# Designing a minibinder for a Ktedonobacter GCN5-related N-acetyltransferase

The target is a GCN5-related N-acetyltransferase from Ktedonobacter, with the sequence: MTQNQTVFEVHTVAVEDTYVLRQSVLRPMQSLAECAYPEDHEPETLHAGCYLDGQLVGVGTIFREKREGSEAPSGWRVRGMAVSPEARGSGCGGSVLEVLLAHAEKHSPQEETFEVWCNGRVNVEGFYQRYGFQRYGDIFDVPPIGLHVVMVRHTQL

The starting minibinder is: MYAIVYREDGSIKALIKYDDDGNIEKVYFFDANPNPSIWVYKKEVSEEEFEKALKLWEERRRR

Backbone model:
């Protein structure tokens, strides 16, 4: 049984700090430079990192992008969610996601709904579901990394 | 600016420090218990109140 303390520190990180975890967890066959996303430098993009005992153990990114076909007034995409193997099951990923969701809320009009979405790997669908995301559409394959499904979270006024 | 996020039962879930532009600078989580309604019970607090809560967080970290 893990005995890790449940306290985490999460804050904004530079996109360059995300590359090692993006590469090792999500794209191990690619170079660090190839783990950058086009939206990494957009003005409202946030990169968040979770620290356990001073070590960066999880990262995630959120940026403005409406999901294709969405009727929501605005949308945000989560990408690059990666937690080191040593910190899986510790709550690190959830802590990062909460900060990303709070960022979307802060930067969205108070009187307007918005949605947050991701192309979630099927094997971690339950993680997103615990944070209010729901499956949308069919499962699709993203070689070489595997099966994905769109996961969508809607705000309520 | 500073805020505390509470759970429905009144216990502390997280502490938030904001930068001068109102963006989140740092969040100190007491746990990462999932909640579909993220940060519903958030309250702006004084620096003094924040520092008292931060001491509790630091004590838990050291265990």
């Amino acid at each position: 049984m893990t005995q890790n303390q449940t306290v985490f520190e999460v804050h904004t990180v530079a996109v360059e700090d995300t590359y090692v975890l993006r590469q090792s967890v999500l794209r191990p066959m690619q170079s660090l430079a190839e783990c950058a996303y086009p939206e990494d430098h957009e003005p409202e993009t946030l990169h968040a990192g979770c620290y356990l005992d001073g070590q960066l153990v999880g990262v995630g990114t959120i940026f403005r992008e409406k999901r294709e076909g969405s009727e929501a007034p605005s949308g945000w995409r989560v990408r690059g969610m990666a937690v080191s193997p040593e910190a899986r099951g510790s709550g690190c990923g959830g802590s990062v996601l909460e900060v990303l969701l709070a960022h979307a809320e802060k930067h969205s009009p108070q009187e307007e709904t918005f949605e947050v979405w991701c192309n979630g790997r099927v094997n971690v669908e339950g993680f997103y579901q615990r944070y209010g995301f729901q499956r949308y559409g069919d499962i699709f394959d993203v070689p070489p990394i595997g099966l994905h499904v769109v996961m969508v979270r809607h705000t309520q006024l | 600016m500073y805020a505390i996020v509470y759970r429905e039962d009144g216990s502390i879930k997280a502490l938030i420090k904001y930068d001068d532009d109102g963006n989140i600078e740092k969040v100190y989580f007491f746990d990462a218990n999932p909640n579909p309604s993220i940060w519903v019970y958030k309250k702006e607090v004084s620096e003094e109140e924040f520092e008292k809560a931060l001491k509790l967080w630091e004590e838990r970290r050291r265990r």

All structures and mutation effects described here come from computation, not from laboratory measurement.

1. K26D is predicted to weaken binding greatly. In the starting design, K26 on the binder's third strand forms a salt bridge with target E9 and rests against target H11. With aspartate there, the binder cannot be placed reliably on the target. A likely reason is that a short, negative side chain now faces a negative glutamate, turning attraction into repulsion. The starting design remains the current lead.

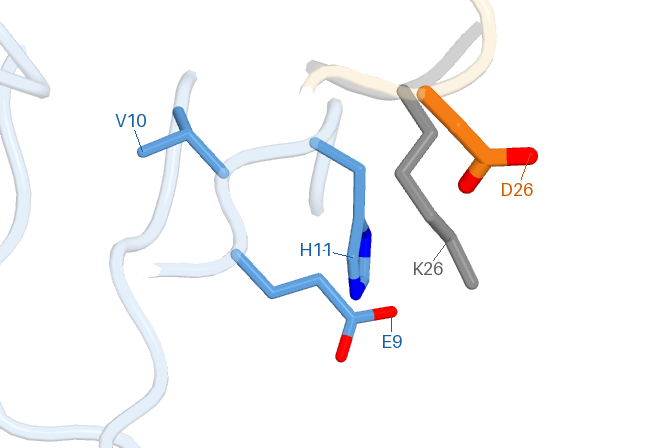
K26D is overlaid on the earlier pose, with the old side chain in gray, the new one in orange and target E9, V10 and H11 in blue. Each close-up shows one of several predicted models, with close polar atoms joined by dashes; some don't hold up in repeat predictions, and the text doesn't count them.

2. R63K is expected to leave affinity about the same. The binder's last residue only grazes target Q5 as arginine and has no lasting contact as lysine. The salt bridge from binder K26 to target E9 also disappears, which suggests that the pairing is dispensable and that K26D suffers from more than its loss. The mutation is not kept.

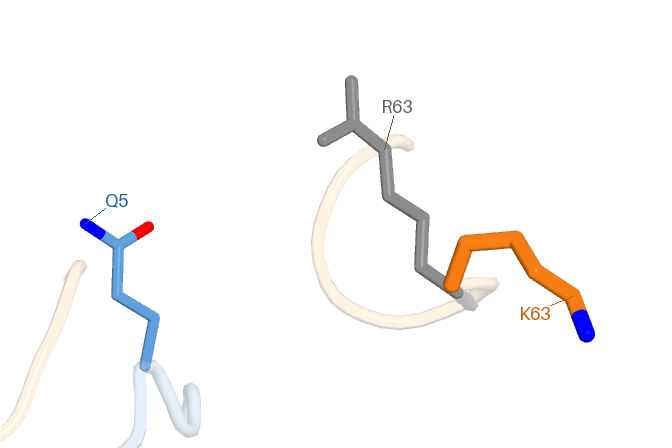
R63K is shown with target Q5.

3. For G22W+I24L+P34Q, predicted binding is essentially unchanged. All three positions lie in binder loops. W22 merely brushes target K106, as the glycine does, and L24 adds a faint contact with target V99 to those with T12 and A102. Q34 gives up the proline's packing against target R130 and Y131. That packing may matter little, though the mutations could also offset one another. The current lead stands.

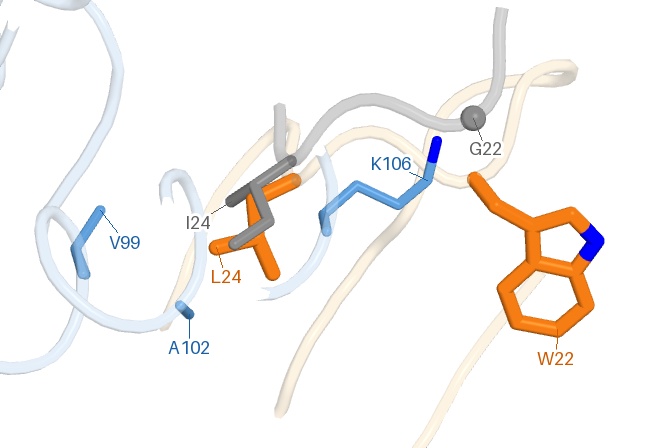
I24L and G22W are shown with target V99, A102 and K106.

4. F29H is computed to be highly unfavorable. F29, on the binder's third strand, makes a backbone hydrogen bond with target F8 and sets its ring against target V10, S95, E98 and V99. The histidine candidate has no dependable bound arrangement. Histidine is also aromatic, but its smaller, more polar ring probably suits this valine-lined patch poorly. F29 stays.

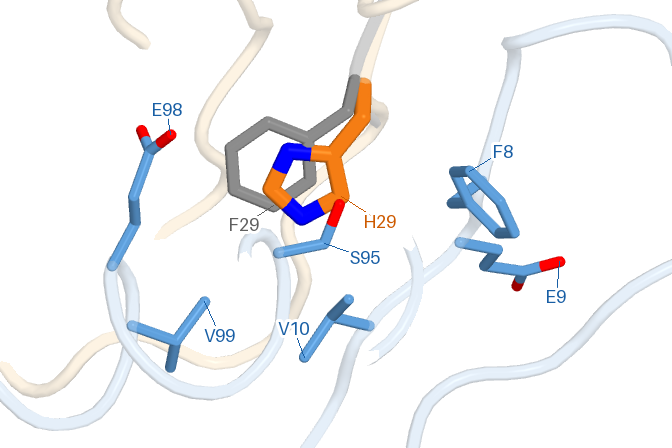
F29H is overlaid on the earlier pose beside target F8, E9, V10, S95, E98 and V99.

5. The candidate E25Q+F29S+N33D is predicted to bind far worse. In the current lead, binder E25 on the third strand lightly touches target H11 and T12, and loop residue N33 skims target E98 and Y131. After mutation, no convincing complex emerges. Replacing the well-packed F29 ring with a small hydroxyl side chain is the natural suspect, although this combination cannot isolate it. None of the three is retained.

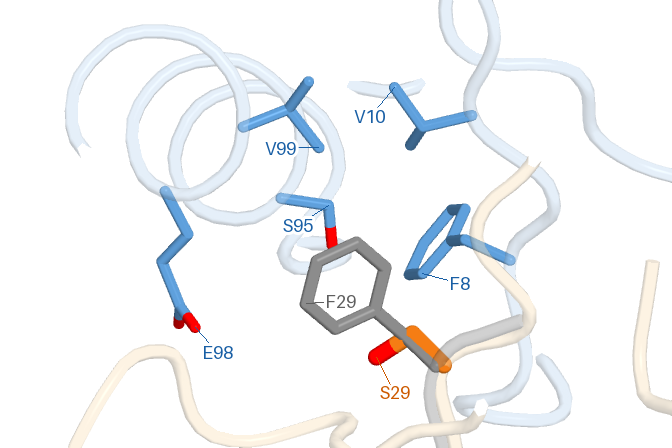
F29S is superimposed on the earlier pose with target F8, V10, S95, E98 and V99.

6. Y28F is expected to enhance affinity. This third-strand binder residue lies against target E9 with either ring, so the tyrosine hydroxyl is not needed for that contact. Removing it may lower the cost of shedding water at the interface, but the contacts do not explain the gain, and binder K26 even loses its salt bridge with target E9. This candidate becomes the current lead.

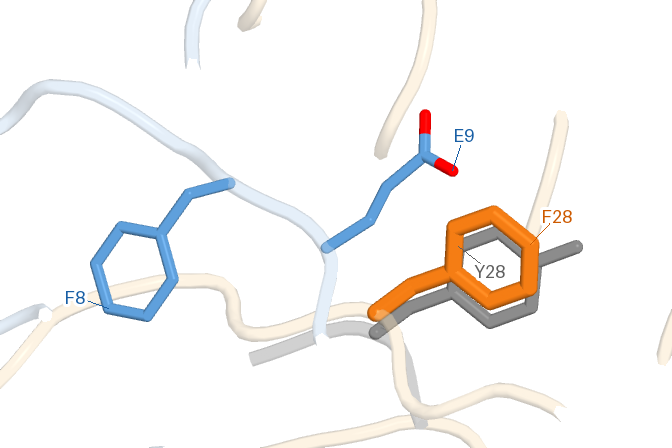
Y28F is shown beside target F8 and E9.

7. F29M is predicted to diminish binding. Methionine preserves the backbone hydrogen bond with target F8 and the packing against target F8 and S95, but loses the ring's contacts with target V10 and V99. Binder I24 also comes away from target V99, and binder E25 loses its backbone hydrogen bond with target T12. Being hydrophobic seems insufficient here: a flexible chain apparently fills the site less well than a broad, flat ring. The current lead keeps F29.

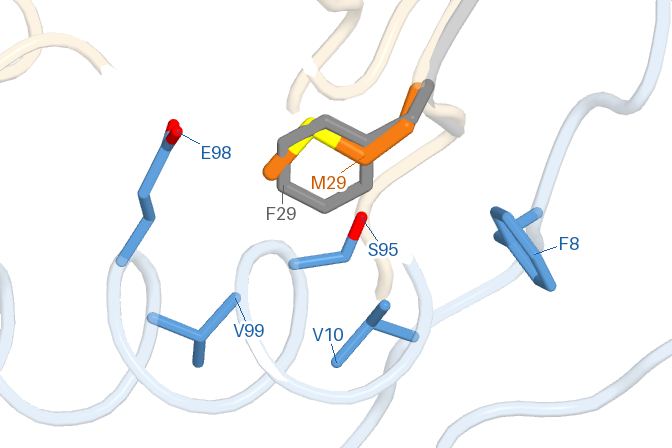
F29M is shown among target F8, V10, S95, E98 and V99.

8. With S37D, the binder is predicted to bind better. Neither serine nor aspartate at this loop position holds a contact with the target, but nearby binder N35 gains a backbone hydrogen bond to target E98. The effect may therefore be indirect, with aspartate favoring a loop shape that presents its neighbors well. S37D joins Y28F in the current lead.

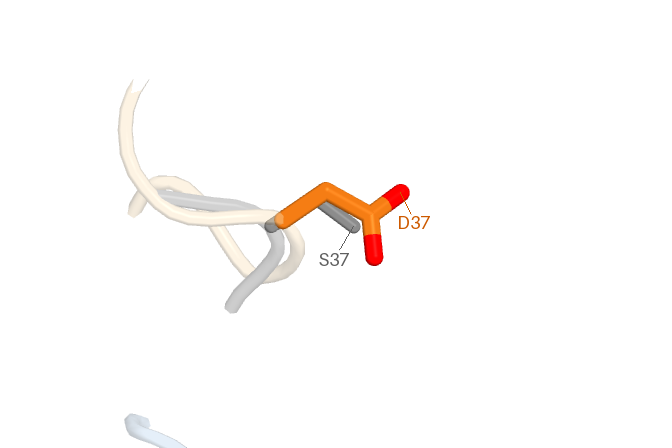
S37D is shown with no target residue near enough to be drawn.

9. N23D+E25L+Y41K is expected to reduce affinity. Binder loop position 23 still hydrogen-bonds to target H107, strand position 25 keeps its backbone bond with target T12, and loop position 41 has no persistent target contact before or after. These contacts offer no explanation. Each mutation changes a charge, so longer-range electrostatics could be involved. The candidate is set aside.

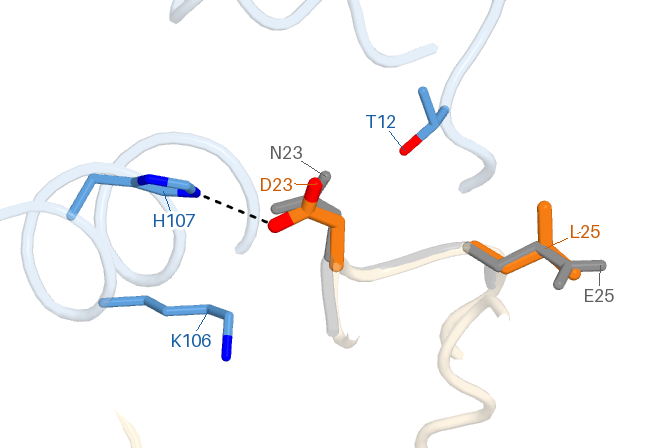
E25L and N23D are shown with target T12, K106 and H107.

10. E25L alone is computed to be roughly neutral. The binder's hydrogen bond to target T12 runs between backbones, and leucine makes it just as glutamate does. This points to N23D, Y41K or the combination as the source of the previous candidate's decline. The current lead is unchanged.

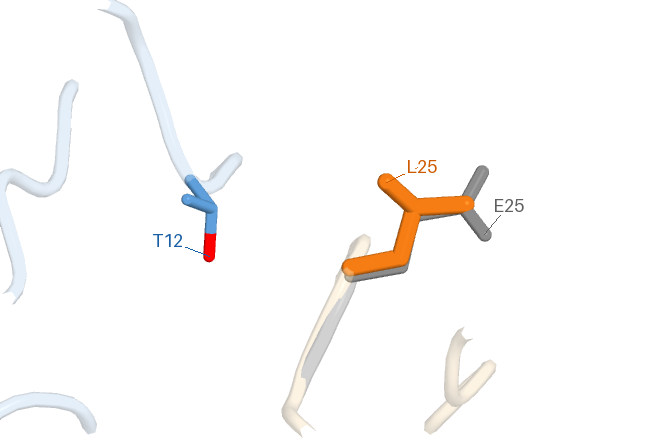
E25L is shown next to target T12.

11. V27E is predicted to diminish binding sharply. V27, on the binder's third strand, pairs its backbone with target V10 while its side chain meets target V99. With glutamate, no reliable binding mode is found. Burying a carboxylate against a nonpolar surface is costly, and here it plausibly disrupts the strand pairing too. V27 is retained.

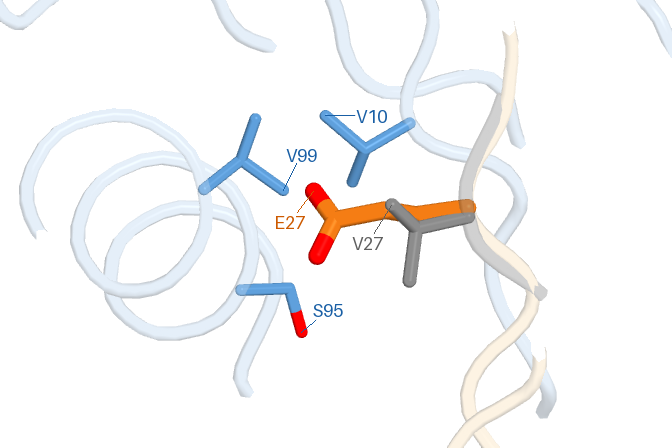
V27E is overlaid on the earlier pose with target V10, S95 and V99.

12. I38E is expected to reduce affinity greatly. From a binder loop, I38 leans on E98 and L101 in a target helix. Glutamate makes no stable contact there, and neighboring binder W39 loses its packing against target V99. The new charge is probably both a poor partner for the target's leucine and repelled by its E98. The mutation is dropped.

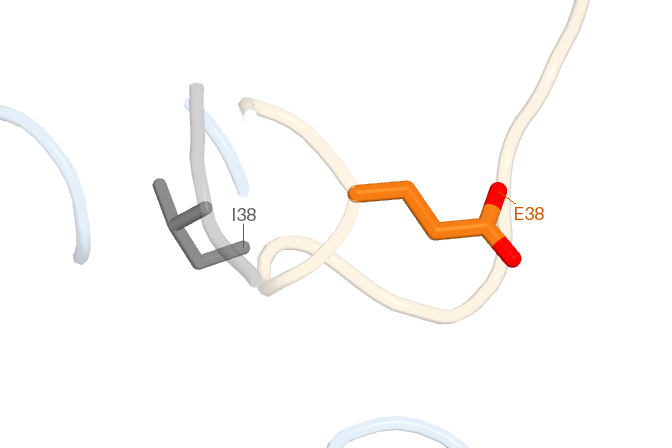
I38E is shown with the old binder overlaid on the new pose and no target residue close enough to be drawn.

13. E25S makes little difference to predicted binding. Serine keeps the backbone hydrogen bond with target T12. Acidic, hydrophobic and small polar residues have now fared alike at binder position 25, suggesting that its side chain contributes little. The current lead stays as it is.

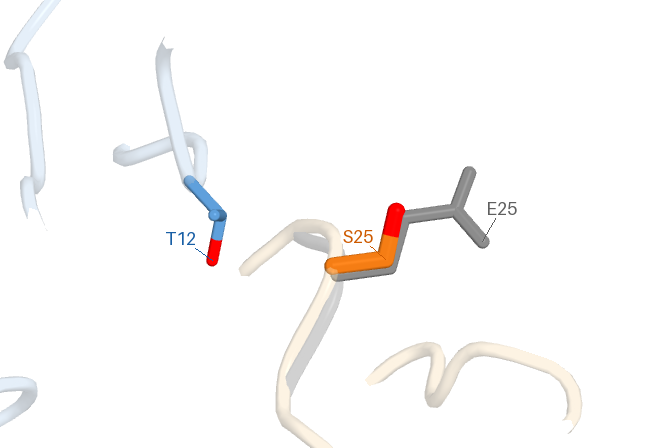
E25S is shown next to target T12.

14. With W57F, affinity is expected to hold about steady. On the binder's first helix, phenylalanine covers target V7, F8 and E9 as tryptophan does, so the smaller ring appears sufficient. Binder R61 gains a salt bridge with target E9, while binder E58 brings a like charge close to that same residue, and these effects may cancel. W57F is not carried forward.

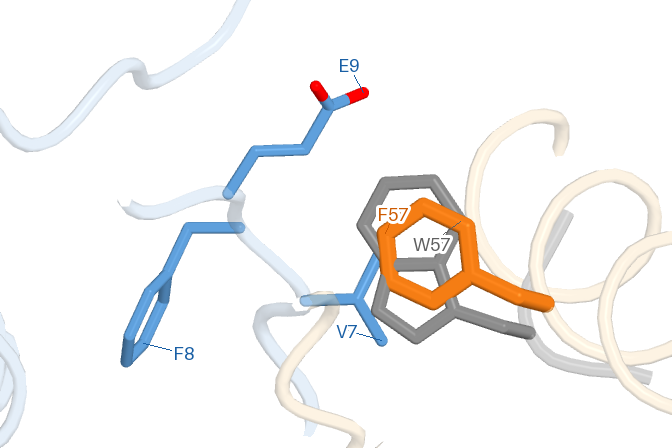
W57F is shown with target V7, F8 and E9.

15. K13R+E25L+W39F is predicted to strengthen binding. On the binder's second strand, R13 maintains the salt bridge with target E98. L25 loses the backbone bond with target T12 and only skims that residue and H11. In the loop, F39 still packs against target E98 and A102, though no longer V99, and hydrogen-bonds to E98 through the backbone. Elsewhere, binder D21 gains a backbone hydrogen bond to target K106, and binder K26 recovers its salt bridge with target E9. Binder I24 loses its backbone bond to target T12, and both it and V27 cease to pack against target V99. The binder may be settling into a slightly different fit. No single mutation can take the credit, although E25L alone is about neutral. All three enter the current lead.

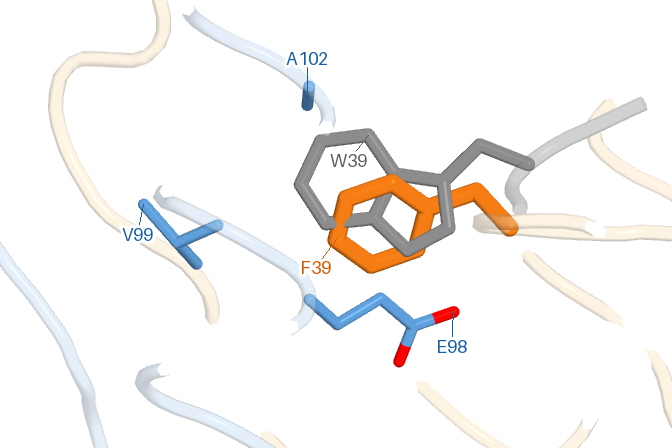
W39F is shown with target E98, V99 and A102.

16. A32G+N35L+V40K is computed to be strongly unfavorable. Among these binder loop residues, G32 trades alanine's packing on target G91 for glancing contacts with target T6, F8, S90, G91 and S95. N35 in the current lead only brushes target R130 and Y131, whereas L35 makes a backbone hydrogen bond to target E98. Position 40 has no settled target contact in either form. Meanwhile, binder I38 loses its hold on target L101 and A102, and binder F39 loses its backbone bond to target E98. Together the mutations seem to unseat the loop from the target helix, and they are discarded.

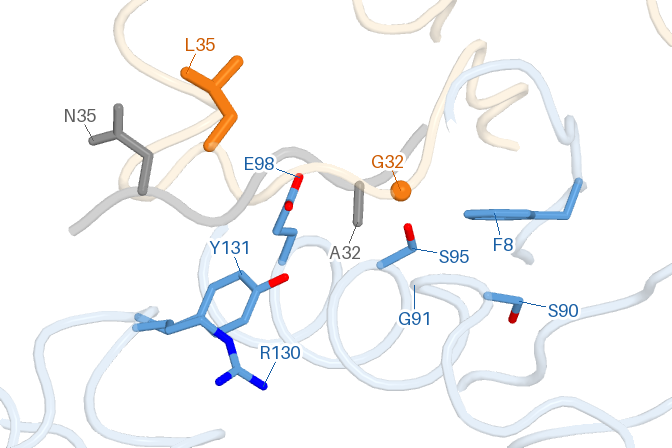
A32G and N35L are shown with target F8, S90, G91, S95, E98, R130 and Y131.

17. The candidate R13V+G22V+F29Y is predicted to bind much worse. It cannot be positioned on the target with any certainty. Valine cannot reproduce the salt bridge from binder R13 to target E98, and it also restricts the loop at binder G22, which lightly touches target K106. Tyrosine adds a hydroxyl to a ring that fits against target F8, V10, S95 and V99. Trouble at position 29 would agree with the earlier candidates, but any of the three could contribute. The current lead is kept.

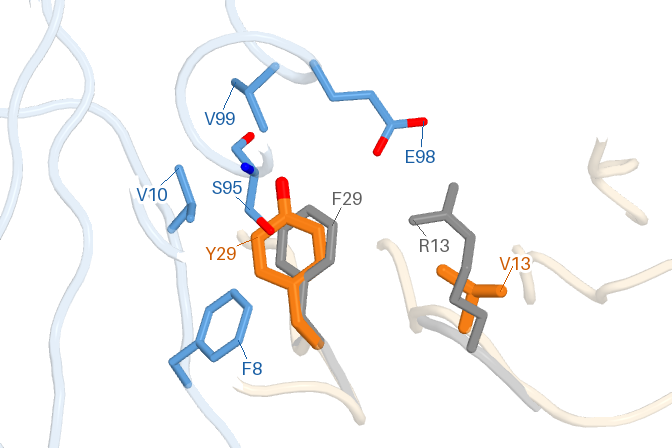
F29Y and R13V are overlaid on the earlier pose with target F8, V10, S95, E98 and V99.

The best design overall is candidate 15, which carries K13R+E25L+Y28F+S37D+W39F. It has a confidently modelled interface and is predicted to bind far better than the starting design.

Its sequence is: MYAIVYREDGSIRALIKYDDDGNILKVFFFDANPNPDIFVYKKEVSEEEFEKALKLWEERRRR

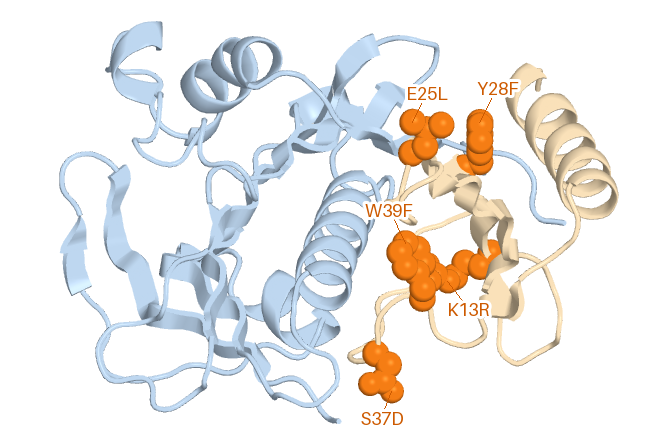
The final complex is shown with the target in pale blue, the binder in pale orange and the side chains that differ from the start as orange spheres.

The predictions favor a binder that pairs a strand with the target's strand and packs nonpolar side chains against the adjacent helix. Binder V27 and F29 supply the backbone pairing with target V10 and F8. Phenylalanine is preferred at 29 over histidine or methionine, valine at 27 over glutamate, and phenylalanine at 28 over tyrosine. Along the target helix from E98 to E105, the favored loop has hydrophobic I38 and an aromatic residue at 39, with D37 apparently helping indirectly. Either tryptophan or phenylalanine at binder position 57 can cover target V7 and F8.

Around this core, the favored design places positive side chains at 13 and 26, opposite target E98 and E9, and a hydrogen-bonding residue at 23 beside target H107. Binder positions 25 and 63 tolerate the substitutions tried. The predictions argue against acidic residues at binder positions 26, 27 and 38, against replacing F29, and against loop changes that draw I38 away from the target helix.